# Mutating a nanobody against very short patch repair endonuclease

On the bacterial very short patch repair endonuclease, the starting nanobody covers a protruding loop, a stretch of β-strand and the neighbouring helices. All structures and outcomes here come from models, not experiments.

Target: MERQRRKDTAPEVAVRRVLRTLGRRYRLNPPDLPGSPDVANKGERWAVFVHGCYWHQHPGCRRATVPANNRAWWIAKFEKNRERDARKVADLEALGFEVAVVWECETRSEDLLRERLERWLSSAAPAHAQSSGPRNT

Starting nanobody: QVQLQESGGGLVQAGGSLRLSCAASGSSFSINDSGWYRQAPGKLRELVAAINIDGNTNYADSVKGRFTISRDNAKNTVYLQMNSLKAEDTAVYYCNAIRGMGRHAGDYWGQGTQVTVSS

Predicted structure:
């Protein structure tokens, strides 16, 4: 069983390419952010995780199978992974980040991925700080 | 915040049927991966059925052909139709939603509904 993440996996490359097409700057795996998101922009306060559907158990995905051999162990392992994934998202959100999870199977159509990421980035726009109403000045 | 509320559990004879419902507030099931999980006493919580945002489904082997997950976006509700129920289906059933893209990405759970199958 492979535990090591391969560099520049096809889903990760697809997400980076789409972000560049959308004109967005980012850093890879910024070491000072909790959860080690695959890409992030600290100034704009967003982060993206790119999840393999098997390892992170994407619900509804045919790739999210559970091995029959030693099945109870695998169910417990995947549940722990899922709890850790949720905590990573929560930690970033507590710092004021908007977080997206992109599943490996969602990167197969770069047109759909671009549309979804563009929509998401528009909802995470720089107006993340609360705007005051008009002021008496 | 996403809130999930299960309903439809209860006591049923073996061979019978139940339909579980999960209503969401604070998000739409059209933008969430969703699923039903169950936990029997002394056992791990396991996936029963899931439906992703594209409408693709998967099922645990133990329920294939007997259970059907579906989604009604107009009612913002996910269902689990459980047919040919067996004693081993007795568990607390939990609704789950995962929002990947959208405000407040996360992994959300309902409080659970008991299903008891008597022989």
């Amino acid at each position: 069983m492979e535990r090591q993440r391969r560099k520049d996996t096809a889903p990760e490359v697809a997400v980076r390419r789409v972000l560049r097409t959308l004109g967005r700057r980012y850093r890879l795996n910024p070491p000072d952010l909790p959860g080690s998101p695959d890409v992030a922009n600290k100034g704009e306060r967003w982060a993206v995780f790119v999840h393999g559907c098997y390892w992170h158990q994407h619900p509804g995905c045919r790739r999210a199978t559970v091995p029959a051999n030693n099945r109870a162990w695998w169910i417990a392992k995947f549940e722990k992974n899922r709890e850790r994934d949720a905590r990573k998202v929560a930690d970033l959100e507590a710092l004021g980040f908007e977080v997206a999870v992109v599943w490996e199977c969602e990167t197969r159509s770069e047109d759909l991925l671009r549309e979804r990421l563009e929509r998401w980035l528009s909802s995470a726009a720089p107006a993340h700080a609360q705007s005051s109403g008009p002021r008496n000045t | 915040q996403v809130q999930l509320q299960e309903s439809g559990g209860g006591l049923v004879q073996a061979g019978g049927s139940l339909r579980l419902s999960c209503a969401a507030s604070g998000s739409s099931f059209s933008i969430n991966d969703s699923g039903w999980y169950r936990q029997a006493p002394g056992k791990l919580r396991e996936l029963v059925a899931a439906i992703n945002i594209d409408g693709n489904t998967n099922y645990a082997d133990s329920v294939k052909g007997r259970f059907t997950i579906s989604r009604d976006n107009a009612k913002n509700t996910v269902y689990l139709q459980m047919n040919s129920l067996k004693a081993e289906d007795t568990a607390v059933y939990y609704c789950n939603a995962i929002r990947g893209m959208g405000r407040h990405a996360g992994d959300y759970w309902g409080q659970g509904t008991q299903v008891t199958v008597s022989s």

Numbering is sequential along each chain, not an antibody scheme. Mutations are always in the nanobody, and each step is compared with the baseline, the best design so far.

## Step 1: N56→S, G100→T

Problem: N56 in CDR2 grazes target G60, and G100 in CDR3 hydrogen-bonds backbone to backbone with target V101. What do serine and threonine do?

Solution: The variant is predicted to bind far worse and is dropped. With no reliable pose, the cause is unclear.

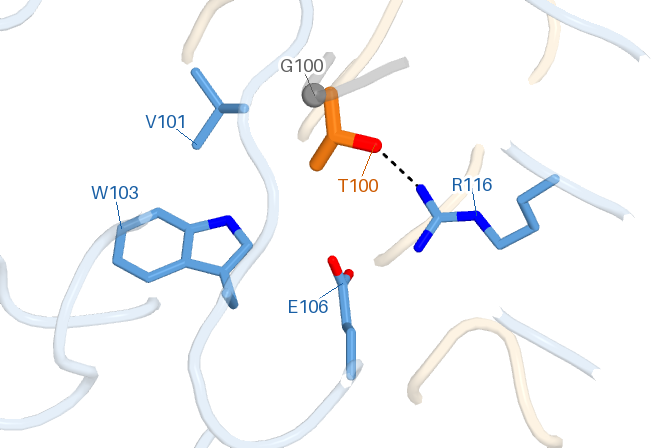
G100→T near target V101 and R116, with the old side chain gray, the new orange and target residues blue. In every panel, a dashed line is a polar contact in that particular model; the text follows the consensus of the predictions, so the two can differ.

## Step 2: D33→Y, I53→L

Problem: D33 in CDR1 hydrogen-bonds to target H58 and touches P59; I53 in CDR2 rests on target R116. How do the replacements fare?

Solution: They are expected to hurt badly and are discarded. The pose becomes uncertain, perhaps because tyrosine crowds the target loop.

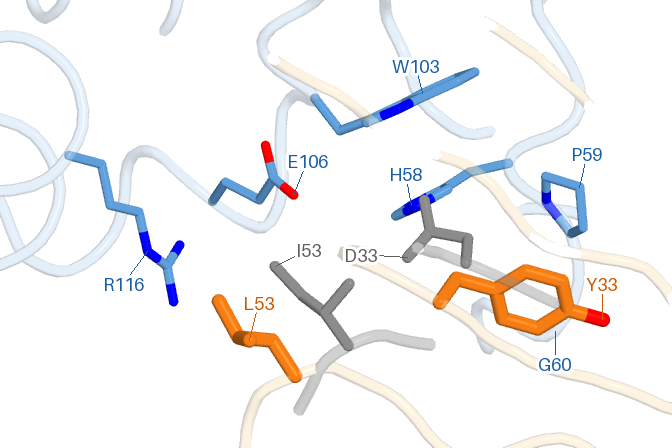
D33→Y and I53→L near target H58, P59 and R116.

## Step 3: S34→K, N52→F, N58→M

Problem: Nanobody S34 and N52 brush the target's P59–G60 loop, and N58 lies against G60. What does extra bulk do?

Solution: This is a much poorer predicted binder and is not kept. No dependable pose emerges; there may be too little room.

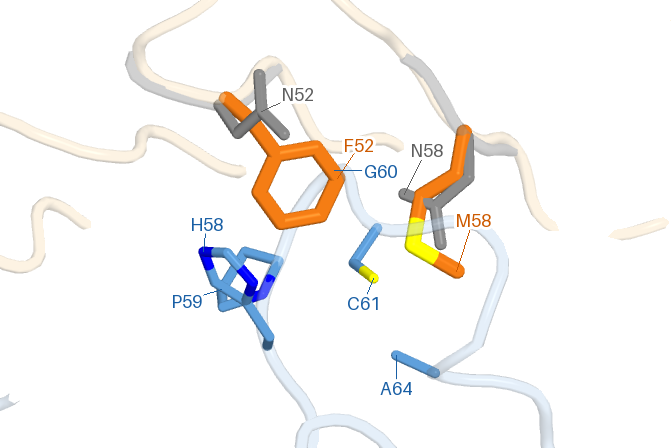
N52→F and N58→M, overlaid on the earlier pose, near target P59 and G60.

## Step 4: M101→W, G102→N

Problem: In CDR3, M101 nestles among target V102, R116, L117 and W120, while G102 skims V99. What follows if both grow?

Solution: The pair is expected to hurt greatly and is dropped. Docking is uncertain; rigid tryptophan may not fit where flexible methionine does.

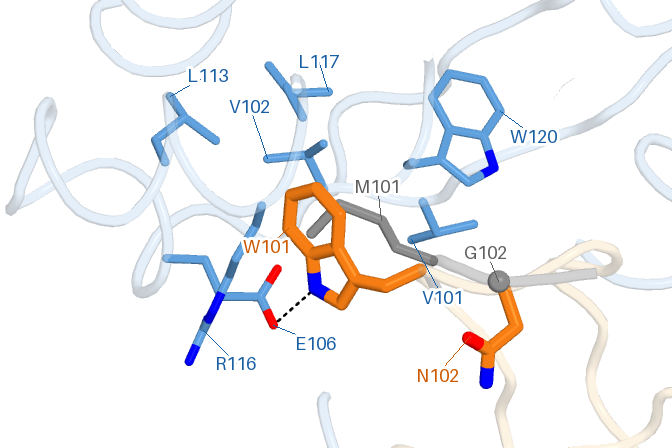
M101→W and G102→N near target V102, L117 and W120.

## Step 5: D54→L, T57→I, G100→T

Problem: In CDR2, D54 forms a salt bridge with target R116, and T57 has no lasting contact. G100 pairs with target V101. What changes?

Solution: The variant is predicted to bind better and becomes the baseline. L54 meets target L112, and I57's backbone bonds to R62. T100 keeps the pairing, touches V101 and hydrogen-bonds to R116.

The pose shifts: framework Y37 and L47 engage target G60, while framework contacts with I75, E79 and R82 are lost. Added hydrophobic packing may help, though no mutation is isolated. G100→T evidently need not cause step 1's setback.

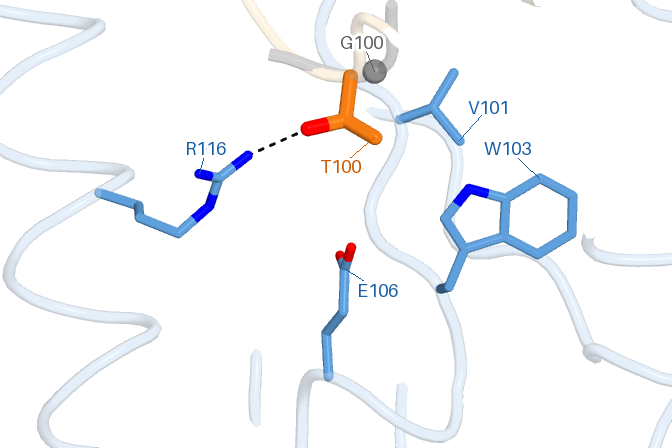
G100→T near target V101 and R116.

## Step 6: D33→P, G102→L, D107→E

Problem: Nanobody D33 bonds to target H58, G102 grazes the strand, and D107 forms a salt bridge with target R82. How does this trio fare?

Solution: It is predicted to bind much worse and is set aside. No trustworthy pose remains; proline or the loss of glycine may strain the nanobody's loops.

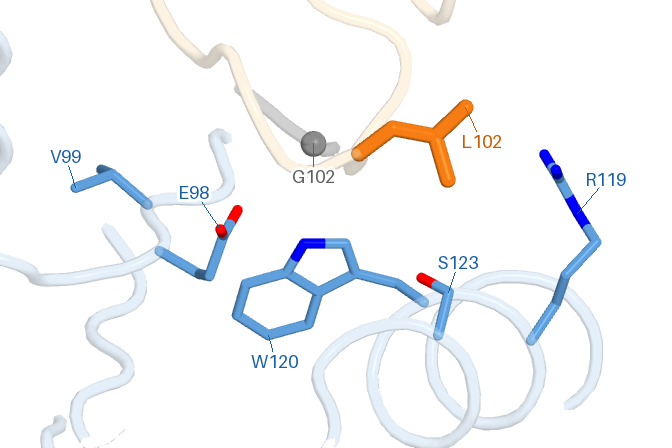
G102→L near target E98, V99 and W120.

## Step 7: I98→Q

Problem: I98 in CDR3 leans on target P59. What does a polar side chain do here?

Solution: It is expected to help and joins the baseline. Q98 retains the P59 contact and hydrogen-bonds to target W103, a bond that isoleucine's side chain cannot make and that plausibly explains the gain.

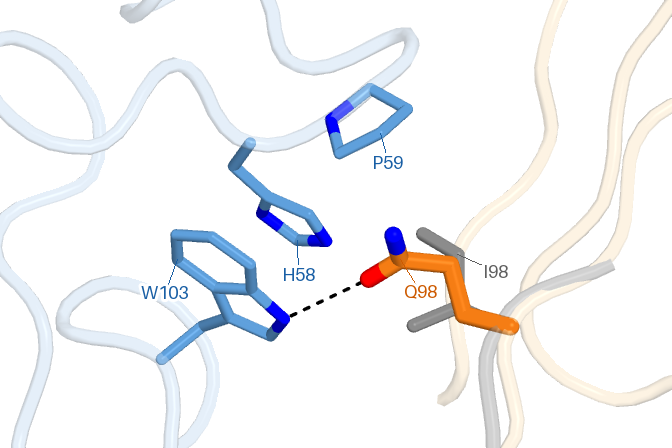
I98→Q near target P59 and W103.

## Step 8: N96→F, A105→V

Problem: In CDR3, N96 just reaches target P59, and A105 skims V89, E93 and V99. What do larger nonpolar residues do?

Solution: They give a better predicted binder, the new baseline. F96 sits against target P59; V105 contacts V89 and V99 and bonds to E93 through its backbone. G102 pairs with target V99, although I57 loses its bond. Fuller hydrophobic contact probably contributes, but the two mutations' shares are unknown.

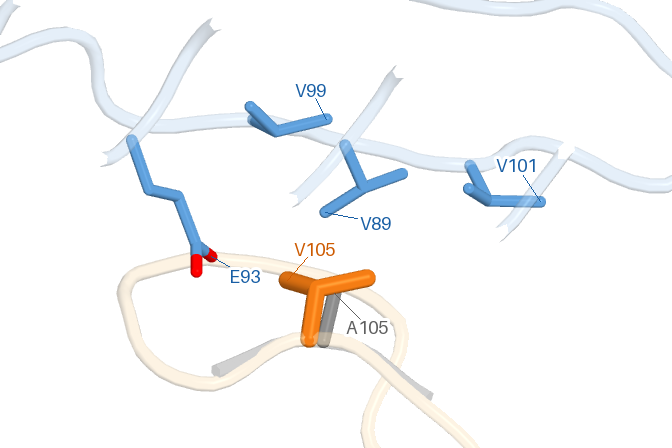
A105→V near target V89, E93 and V99.

## Step 9: D33→S, V105→I

Problem: Nanobody D33 bonds to target H58 but lies near the like-charged E106. V105 covers target V89 and V99. What do serine and isoleucine bring?

Solution: Predicted binding is about the same, so the baseline stays. S33 gives up the bond along with the charge, and I105 adds target A100. These effects may cancel.

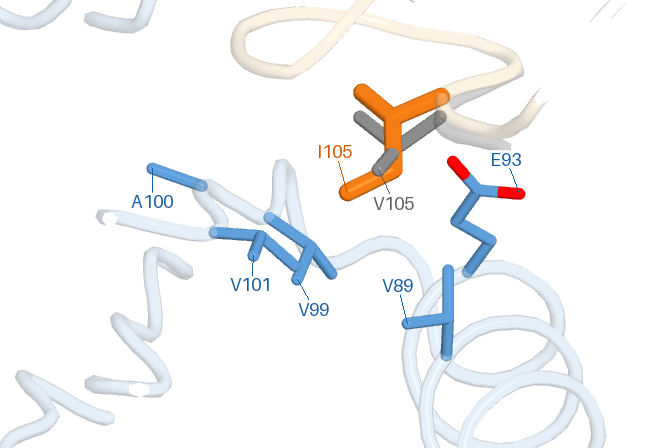
V105→I near target V89, V99 and A100.

## Step 10: N58→M

Problem: N58 in CDR2 now hydrogen-bonds to the target's G60 backbone and touches R62. How does methionine compare?

Solution: It is expected to hurt, so asparagine stays. M58 keeps only the R62 contact, suggesting that the hydrogen bond matters.

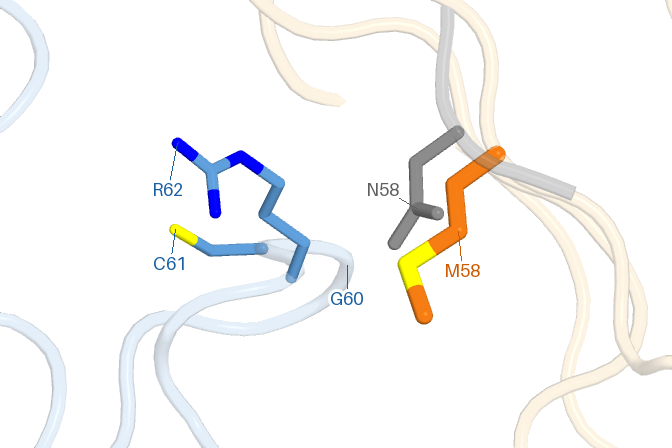
N58→M near target G60 and R62.

## Step 11: I53→V

Problem: Nanobody I53 rests against target E106 and R116. What does removing one carbon do?

Solution: Predicted binding hardly changes, and I53 is retained. Valine keeps both contacts and nanobody L54 reaches E106, so that carbon seems dispensable.

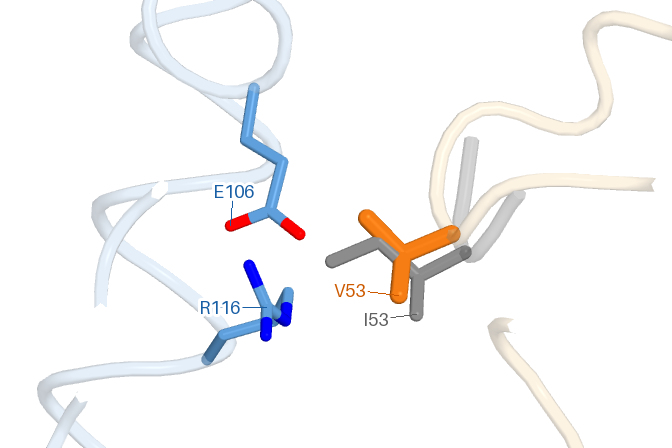
I53→V near target E106 and R116.

## Step 12: H104→N, V105→K

Problem: Both CDR3 residues bond to target E93 through their backbones, and V105 covers V89 and V99. What happens with asparagine and lysine?

Solution: The variant is a comparable predicted binder and is not adopted. K105 forms a salt bridge with E93, but N104 disengages, and the valine's packing and G102's strand pairing disappear. The new charge pair may merely offset those losses.

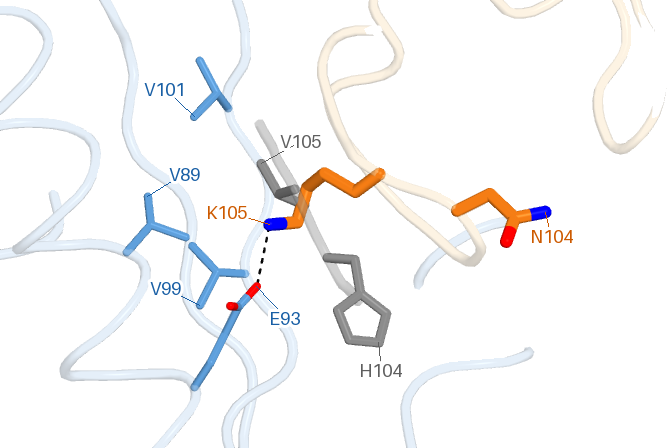
H104→N and V105→K near target E93 and V99.

## Step 13: I53→V, N58→Q, R103→G

Problem: Nanobody I53 touches target E106 and R116, N58 bonds to G60, and R103 forms a salt bridge with E98. What results from changing all three?

Solution: The design is predicted to bind far worse and is dropped. No pose is reliable. Since I53→V alone is neutral, suspicion falls on the other two mutations.

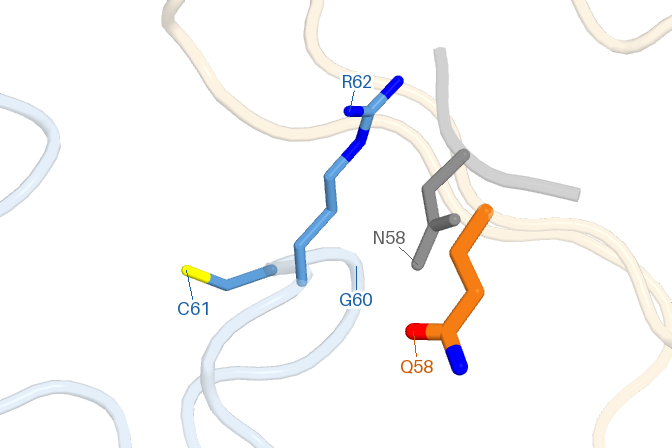
N58→Q near target G60 and R62.

## Step 14: N58→D, F96→Y

Problem: Nanobody N58 bonds to the target's G60 backbone, and F96 lies on P59. How do close chemical relatives perform?

Solution: They make a poorer predicted binder and are not kept. Y96 still meets P59, but D58 only grazes the loop. Aspartate lacks the amide's hydrogen-bond donor, a likely cause, though tyrosine may contribute.

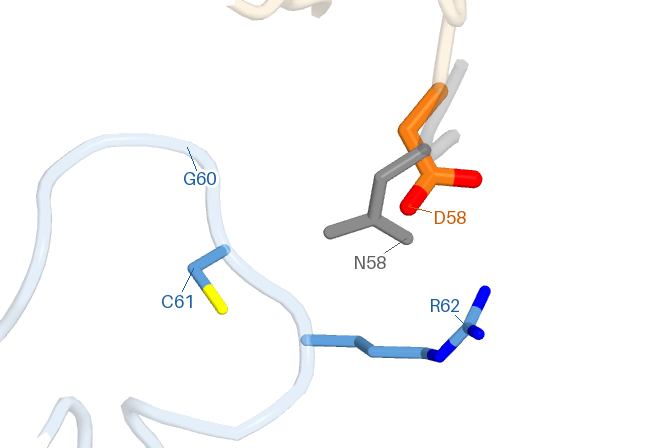
N58→D near target G60 and R62.

## Step 15: A50→F

Problem: A50 in CDR2 touches target G60. What does an aromatic ring do there?

Solution: It is expected neither to help nor to hurt, and alanine stays. F50 adds target P59, but nanobody D107 loses its salt bridge, possibly an even trade.

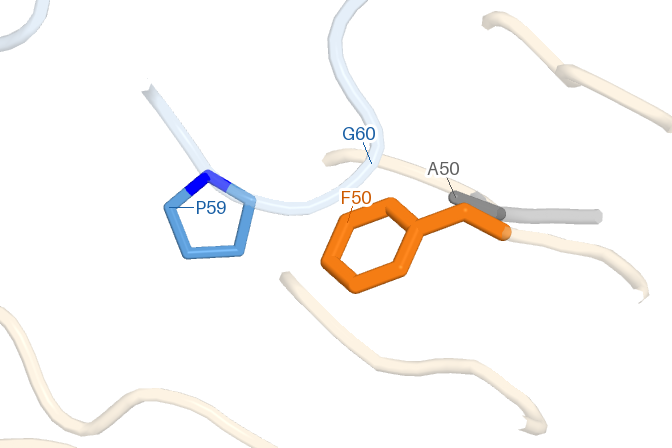
A50→F near target P59 and G60.

## Step 16: Q98→M

Problem: In this baseline, nanobody Q98 touches target P59 with no steady bond to W103. How does methionine fare?

Solution: Predicted binding is similar, and glutamine remains. M98 contacts target H58, P59 and W103, while T100 loses its packing against V101. A long, unbranched side chain may matter more here than polarity.

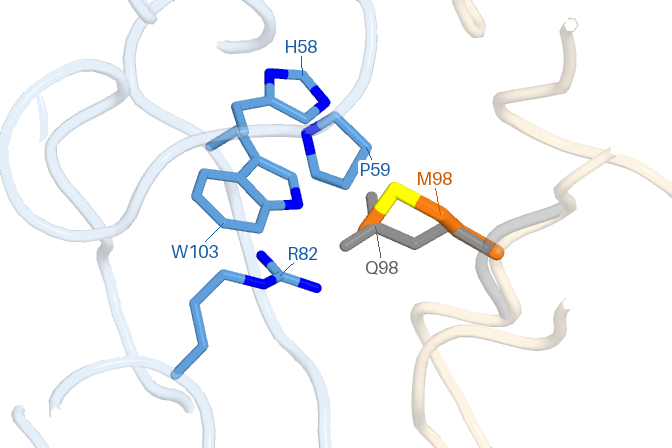
Q98→M near target H58, P59 and W103.

## Step 17: F96→L, H104→R, D107→E

Problem: In CDR3, F96 lies on target P59, H104's backbone bonds to E93, and D107 pairs with R82. What do these swaps change?

Solution: The variant is predicted to bind about equally, leaving the baseline in place. All three interactions survive, probably because they need only a nonpolar group, a backbone and a negative charge, respectively.

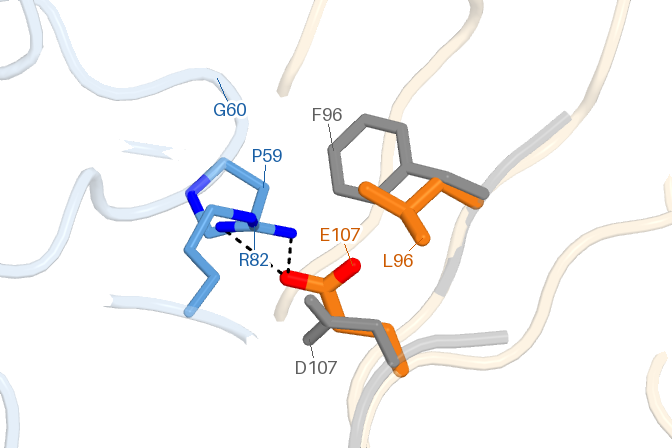
F96→L and D107→E near target P59 and R82.

## Step 18: I53→T, F96→Y, T100→I

Problem: Nanobody I53 touches target E106 and R116, F96 covers P59, and T100 bonds to V101 and R116. What does moving hydroxyl groups around do?

Solution: It is expected to hurt, and the variant is dropped. T53 bonds to target R116 and Y96 to the P59 backbone, but I100 keeps only its backbone pairing. The new bonds may not repay the lost packing and T100's hydroxyl.

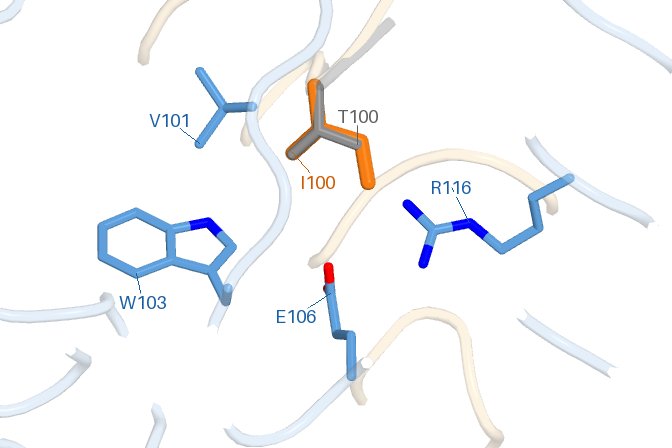
T100→I near target V101 and R116.

## The resulting design

The best design comes from step 8 and carries D54→L, T57→I, N96→F, I98→Q, G100→T and A105→V. It is predicted to bind far better than the start, with a confidently modelled interface.

Final nanobody: QVQLQESGGGLVQAGGSLRLSCAASGSSFSINDSGWYRQAPGKLRELVAAINILGNINYADSVKGRFTISRDNAKNTVYLQMNSLKAEDTAVYYCFAQRTMGRHVGDYWGQGTQVTVSS

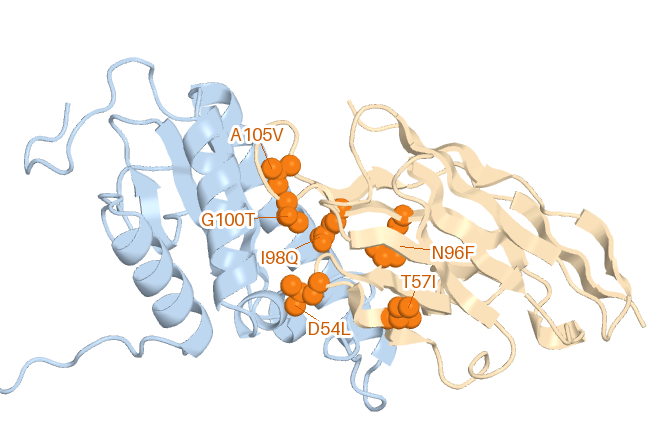
The final complex, with the target pale blue, the nanobody pale orange and mutated side chains as orange spheres.

## What this target wants

The predictions favor a CDR3 that pairs its backbone with target V99 and V101. Along it, they favor threonine at 100 to reach target R116, methionine at 101 against L117 and W120, glycine at 102, and valine or isoleucine at 105 over V89 and V99. R103 and an acid at 107 complement target E98 and R82.

Around the target's P59–G60 loop, they favor phenylalanine or leucine at nanobody position 96, glutamine or methionine at 98 and, on isolated evidence, asparagine over methionine at 58. Branched nonpolar residues at 53 and 54 suit the surface around target L112 and R116.

The predictions argue against losing N58's hydrogen bond. More tentatively, because these come in combinations, they disfavor tyrosine or proline at 33, tyrosine at 96, bulk at 101 and 102, and removing R103. Extra contacts often bring no predicted gain when others are lost.